The starting design was a 68-residue minibinder, two helices joined by a loop, and it had no well-defined position on its target, a WXG100 family type VII secretion target protein from Amycolatopsis. All structures and outcomes described here are computed predictions, untested by experiment.

Target sequence: MDASPDGGTEAAATTFAARAQEATRNLYRQASGLDGGGGLGSAAEVSEVLASLRLLTENVGRSLPELGAWLERRMCAGDLPQREFDAITRSVFDAASALARAQNLTMQLSQELGAAEVASRELMA

Starting binder: MTEKERRRRLFDENYDEAGERMADIIRSFAELNPPEDPEKLRKFLDIAKKRADKFMDDYSAFLEELYL

A model of the two together, with the target as the first chain:
């Protein structure tokens, strides 16, 4: 499988997360007109952006449990620091708790973005 | 399906999923740390049981506020 368009290095999870952060920052700059940009050009463009943001938030929400699962597997394998076992165990459960709450919030966000998309389509006529 | 029914289903699905995740964490530890160190397993299970119970209580309250 050809995994890299730049031909040099396989992409890592942190690279994908950084690209998502940068892309959404650029969306904010474009939509707000920062740097003299034209903003958004039509209600159709707004609807397309909302649809893409809905899918993005769904992907974020699906990724969060995988991050928690990775931490729990590393804890169970003894690969985390050999410090206080109690503290490491508590930290992994606390991270899992925060990630579960975050996952639920991304699902709510995705639903509201979908509602905004549907409403914005009425402006395209 | 009514909005109230949909919210209740979301609550139930998220609560049940979290319970399964708590069980999965405990099972994964037992599978990856065979009983050559029973004191480590016992200590983990004691902490994990207490943290999982607290998590489920807190998560239930969070889900109630969010969906219900």
């Amino acid at each position: 499988m050809d995994a890299s368009p730049d031909g040099g290095t396989e992409a890592a999870a942190t690279t994908f997360a950084a690209r998502a952060q940068e892309a959404t920052r650029n969306l904010y700059r474009q939509a707000s007109g920062l740097d003299g940009g034209g903003g958004l050009g039509s209600a159709a463009e707004v609807s397309e952006v909302l649809a893409s943001l809905r899918l993005l938030t769904e992907n974020v929400g699906r990724s969060l449990p995988e991050l928690g699962a990775w931490l729990e597997r590393r804890m169970c394998a003894g690969d985390l620091p050999q410090r206080e076992f109690d503290a490491i165990t508590r930290s992994v459960f606390d991270a899992a708790s925060a990630l579960a709450r975050a996952q639920n919030l991304t699902m709510q966000l995705s639903q509201e973005l979908g509602a905004a998309e549907v409403a914005s389509r009425e402006l395209m006529a | 399906m009514t909005e109230k029914e949909r919210r209740r289903r979301l609550f139930d699905e998220n609560y049940d999923e979290a319970g399964e995740r708590m069980a999965d964490i405990i099972r994964s530890f037992a599978e990856l740390n065979p009983p050559e160190d029973p004191e480590k397993l016992r200590k983990f299970l004691d902490i994990a049981k207490k943290r999982a119970d607290k998590f489920m209580d807190d998560y239930s309250a969070f889900l109630e506020e969010l969906y219900l």

Each candidate was made from the parent sequence, the best design up to that point. Mutations always refer to the binder.

The first candidate, M22L+F55Y+L66R, altered both helices at residues with no assignable partners. With these mutations introduced, the predicted verdict for binding was impairment. The binder still lacked a settled position, so no contact explained the loss.

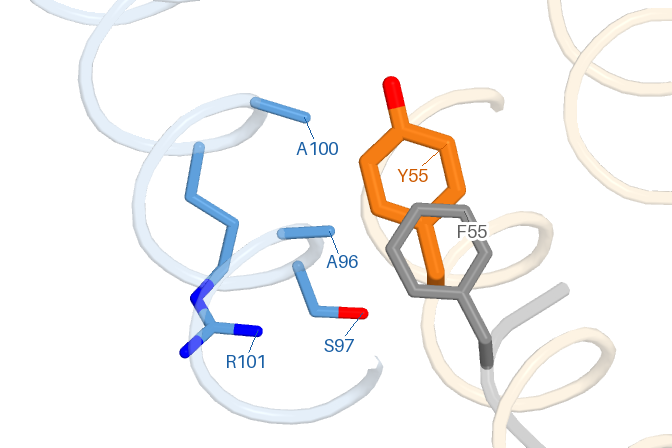
F55Y near target A96, S97, A100 and R101, with the old side chain gray, the new one orange and target residues blue. These views use one predicted model apiece and draw its polar contacts as dashes; the text follows the consensus of the predictions, so the two can differ.

F44K+L66V+Y67F changed three helix 2 residues, likewise without known partners. The variant was dropped, as it was predicted to bind worse. Its placement remained uncertain.

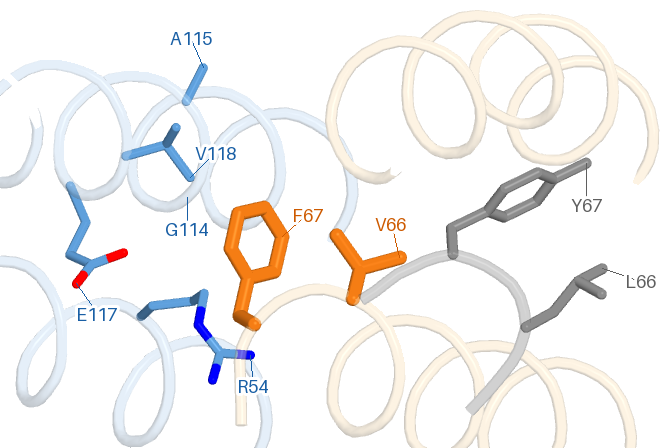
Y67F and L66V near target R54, E117 and V118, with the old binder overlaid on the new pose.

M22L+S28M+A48I put larger nonpolar side chains at two small positions and exchanged a methionine for leucine. Following these mutations, the modelled complex showed impaired binding. The added hydrophobic surface did not produce a defined interface.

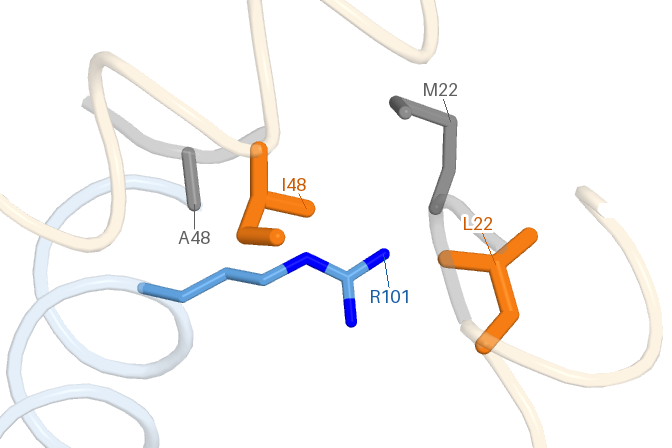
M22L and A48I with target R101, the old binder overlaid on the new pose.

F29N+F44I+Y67H replaced three large aromatic residues of the unplaced parent. On introducing them, what we saw was looser predicted binding, again with no geometry reliable enough to interpret.

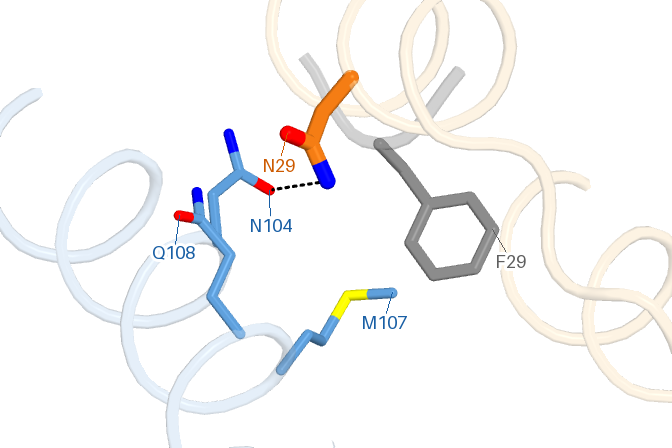
F29N near target N104, M107 and Q108, with the old binder overlaid on the new pose.

F29V+R51Y+L63Y removed a ring from helix 1 and added two to helix 2. Seemingly, the variant's computed affinity was lower than that of the parent sequence. Its contacts could not be assigned either.

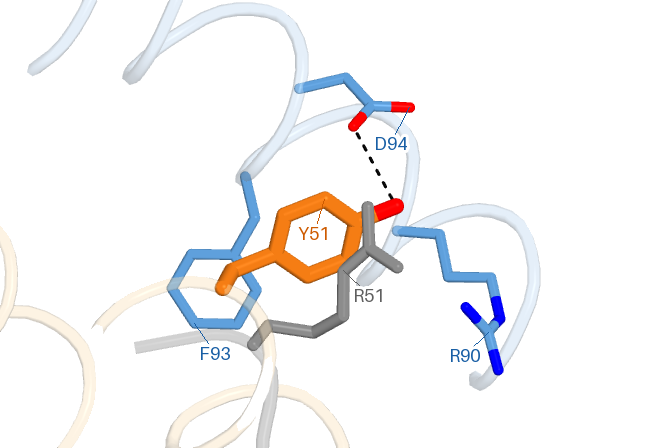
R51Y beside target R90, F93 and D94.

N33V replaced a polar loop residue that had no established partner. With valine introduced, the verdict for modelled binding was impairment. No dependable pose emerged to suggest why, and the starting design remained the parent.

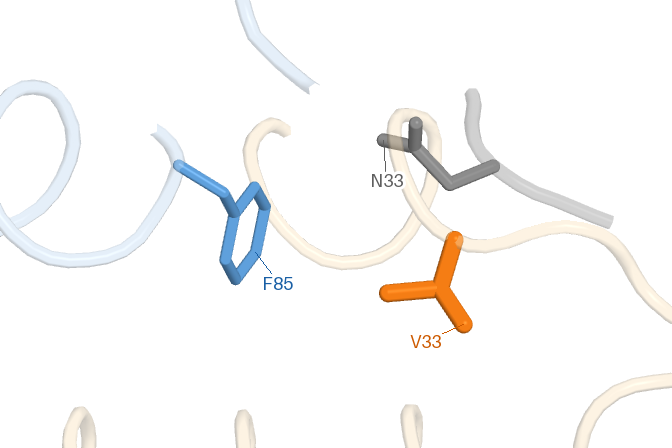
N33V near target F85, with the old binder overlaid on the new pose.

K40I+A52V placed branched nonpolar residues at two helix 2 positions with no defined contacts. This variant was a keeper, predicted to bind better. The binder now took a definite position, with I40 against target F85 and V52 against target F93. Covering these rings plausibly helped seat it, although neither mutation could be credited alone.

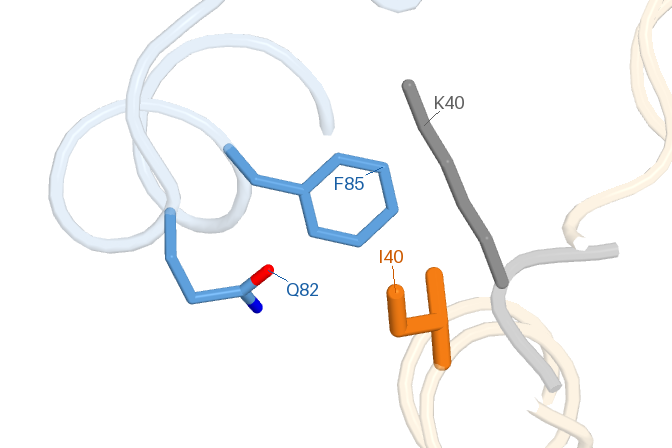
K40I beside target Q82 and F85.

F29Y+L32Q+F44K was made on this new parent. Binder F29 had rested on target M75, C76 and F85, and binder F44 on M75, F85, T89 and F93, while L32 had no persistent partner. Following the mutations, the modelled complex showed improved binding, and all three were carried forward.

Y29 lay against target C76 and F85, Q32 grazed C76 and A77, and K44 leaned on F85 while hydrogen bonding to the backbone of target L80. Binder M22, I26 and N33 lost contacts, whereas I47, R51 and F55 gained them with target F85, T89 and F93, respectively. The benefit may have come from fuller engagement of helix 2. F44K had earlier belonged to a losing set, a reminder that a group's result does not judge each member.

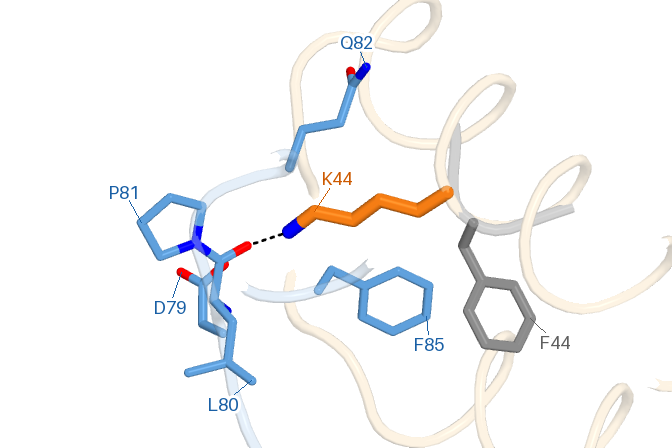
F44K near target L80, Q82 and F85, with the old binder overlaid on the new pose.

Y29F+P34S removed the hydroxyl from the tyrosine on target C76 and F85 and replaced a loop proline that made no lasting contact. On introducing them, we saw far looser predicted binding. The binder shifted, F29 moved to target A100, and K44 lost its hydrogen bond to the target backbone. Either the hydroxyl or the proline's stiffness might have favored the previous arrangement.

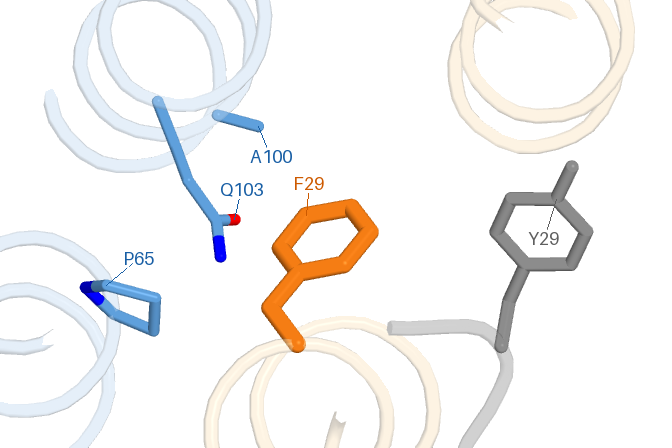
Y29F near target P65, A100 and Q103, with the old binder overlaid on the new pose.

R21Q neutralized a helix 1 arginine that lay against target E72 and formed a salt bridge with it. The variant's computed affinity appeared far lower than the parent's. The binder could no longer be placed reliably. Since this was a single mutation, it pointed to the charge pair as an anchor that the shorter, neutral glutamine could not supply.

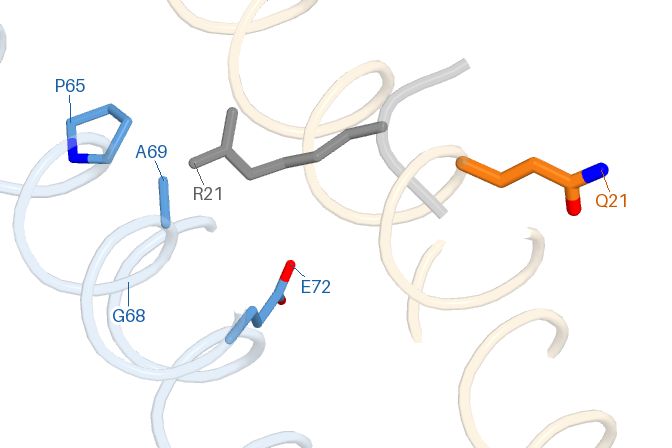
R21Q beside target G68, A69 and E72.

A48L enlarged a helix 2 alanine that only just reached target F85, T89 and F93. With leucine introduced, the predicted verdict was a large improvement, and this became the parent sequence. L48 packed against all three and against target M75, apparently filling a hydrophobic hollow that alanine had left open. Binder S28 also met target C76 and R51 hydrogen bonded to the backbone of target D86, although I47 gave up some contacts.

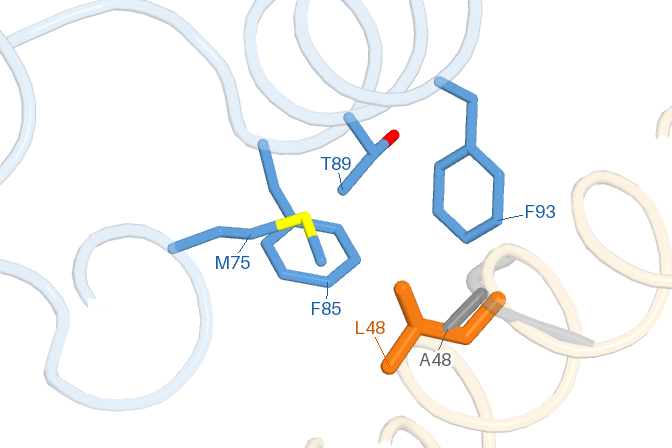
A48L among target M75, F85, T89 and F93.

I25A+V52I+F62S changed three interface residues: I25 had touched target E72 and F93, V52 had touched F93, and F62 had covered R101, N104 and L105. The variant was dropped, with far worse binding predicted. A25 merely brushed target M75 and C76, S62 kept only R101, and I52 stayed on F93. Binder L48 lost part of its packing, and E36 approached the like-charged target D79. Shrinking two large side chains was a likely cause, though the effects were not separated.

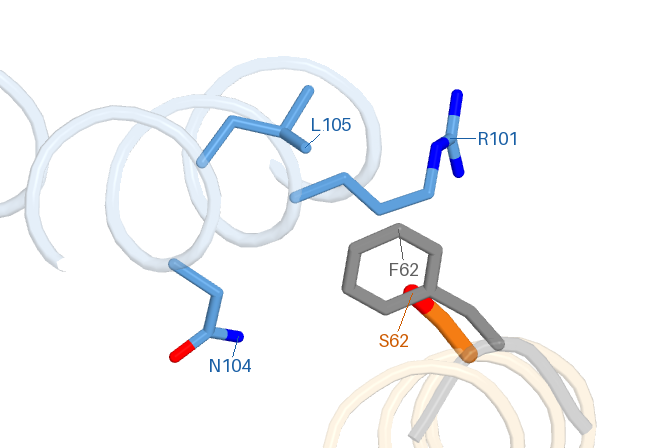
F62S beside target R101, N104 and L105.

E17A+V52A+Y59F involved a helix 1 glutamate with no regular partner, the valine on target F93, and a tyrosine that rested on target A100 and hydrogen bonded to N104. Following these mutations, modelled binding was essentially unchanged, and the parent was retained. F59 still covered A100 without the hydrogen bond, and A52 scarcely reached F93. The ring at position 59 seemed sufficient without its hydroxyl.

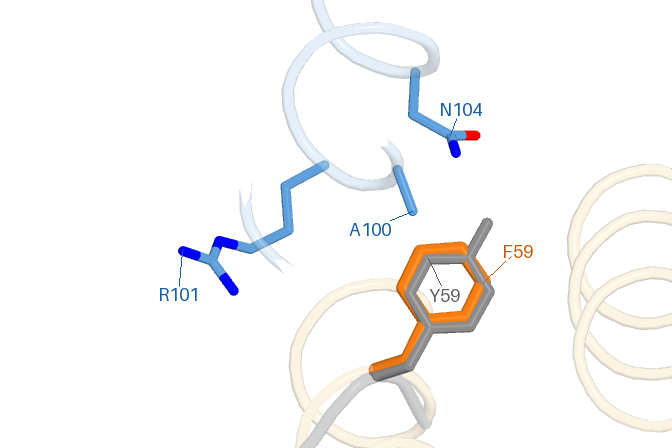
Y59F beside target A100, R101 and N104.

I47V+L48I+L63F altered the isoleucine on target F85, the leucine in the hollow, and a leucine that skimmed target N104. On introducing them, we saw much looser predicted binding. V47 kept F85, but I48 lost M75, T89 and F93, and F63 found no stable partner. Binder I25, S28 and R51 also lost interactions. Isoleucine branches closer to the backbone than leucine and may have fitted the hollow poorly, although the accompanying mutations could have contributed.

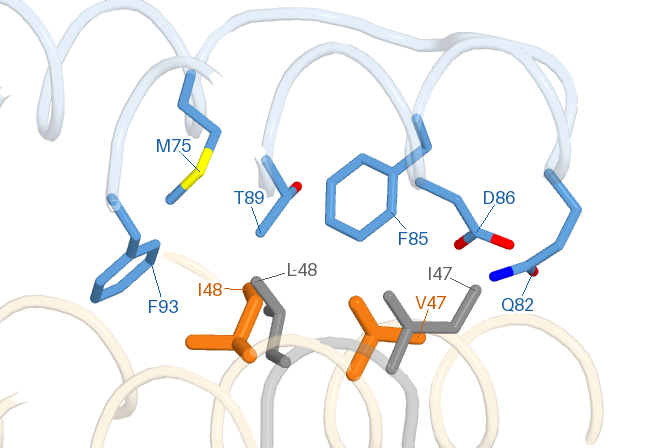
L48I and I47V among target M75, F85, D86, T89 and F93.

L63Y+L66A+Y67P remodelled the end of helix 2, where L63 skimmed target N104, L66 lay on N104 and Q108, and Y67 hydrogen bonded to N104. Seemingly, the variant's computed affinity was lower than the parent's. Y63 made no sustained contact, and A66 and P67 only grazed Q108. Binder R7 and R21 gained contacts, but L48 and F55 both left target F93. Lost packing and proline's tendency to disrupt helices were plausible causes.

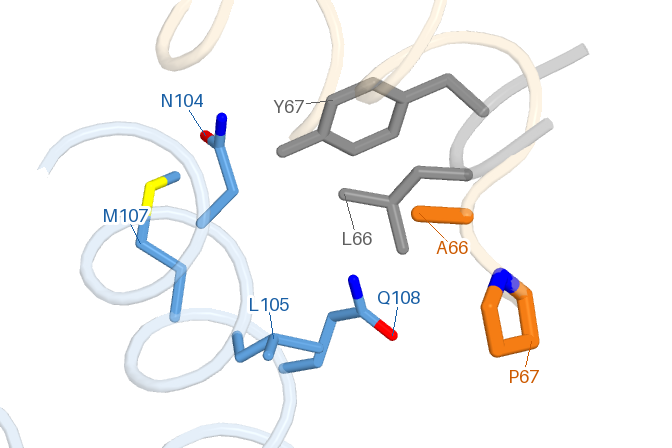
L66A and Y67P near target N104, L105, M107 and Q108.

I47K+E64K put lysines in place of the isoleucine on target F85 and a helix 2 glutamate outside the interface. With both introduced, the predicted verdict was no appreciable change, and neither was kept. K47 still lay on F85 and formed a salt bridge with target D86, while binder R51 lost its own bridge to D86 and hydrogen bonded to T89. One charge pair had apparently been traded for another.

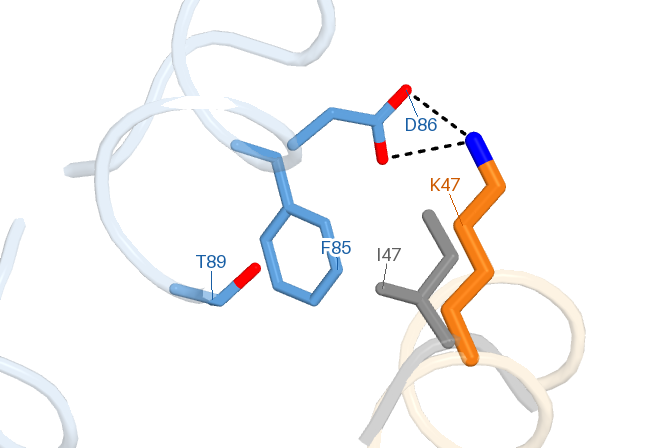
I47K beside target F85, D86 and T89.

Y29R+L66M replaced the tyrosine on target C76 and F85 and the leucine on target N104 and Q108. The variant was dropped, being expected to bind far worse. No trustworthy pose remained to explain this. A charged arginine may have suited the nonpolar patch poorly, but a part for M66 could not be excluded.

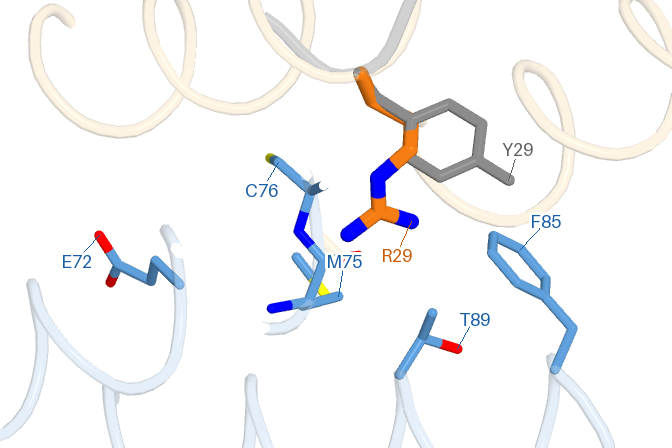
Y29R near target M75, C76 and F85, with the variant overlaid on the parent's pose.

V52A, on its own, shortened the valine lying against target F93. Following this mutation, the modelled complex showed about the same binding, and the parent stood. A52 made only glancing contact with F93, and binder R51 gained a hydrogen bond to target T89. Valine had arrived in a successful pair but now seemed dispensable, perhaps because L48 and other neighbors also covered that ring.

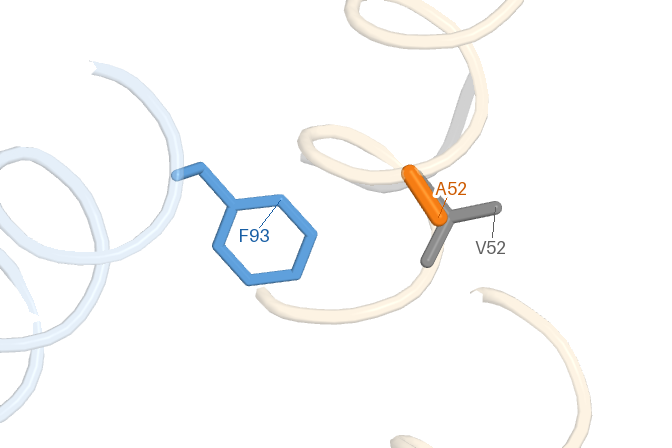
V52A beside target F93.

The best design was therefore the one obtained with A48L. It carried F29Y+L32Q+K40I+F44K+A48L+A52V, had a confidently modelled interface, and was predicted to bind far better than the start.

Final binder: MTEKERRRRLFDENYDEAGERMADIIRSYAEQNPPEDPEILRKKLDILKKRVDKFMDDYSAFLEELYL

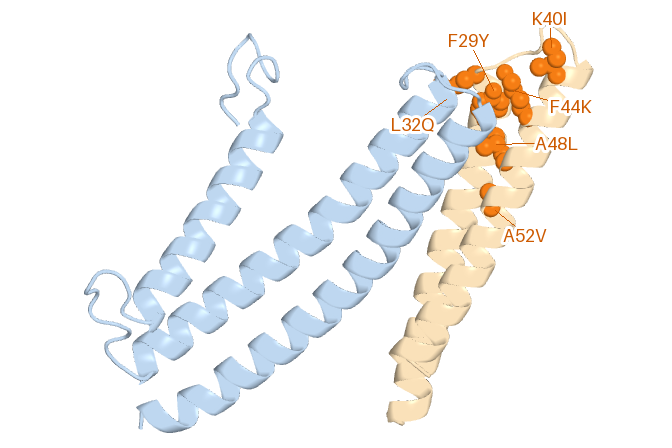
The whole final complex, with the target pale blue, the binder pale orange and side chains that differ from the start as orange spheres.

The predictions favored a binder that covered the largely nonpolar target patch of M75, C76, F85, T89 and F93. Leucine at binder position 48 was the clearest single gain, surrounded by the nonpolar M22, I25 and F55 and by tyrosine at 29, whose support came only from combined mutations. Binder arginines flanked the patch: R21 paired with target E72 and could not be replaced by glutamine, while R51 paired with target D86, a role that lysine at 47 seemed able to assume. Farther along helix 2, the models favored an aromatic ring at 59 and bulky residues at 62, 66 and 67 against the target stretch from A100 to Q108.

Binder positions 17, 47, 52 and 64 tolerated some change, and the hydroxyl at 59 appeared optional. The predictions argued against removing the charge at 21 and, less directly because the mutations came in groups, against isoleucine at 48, small residues at 25 or 62, replacing Y29 or the loop proline at 34, and trimming the end of helix 2 to alanine and proline.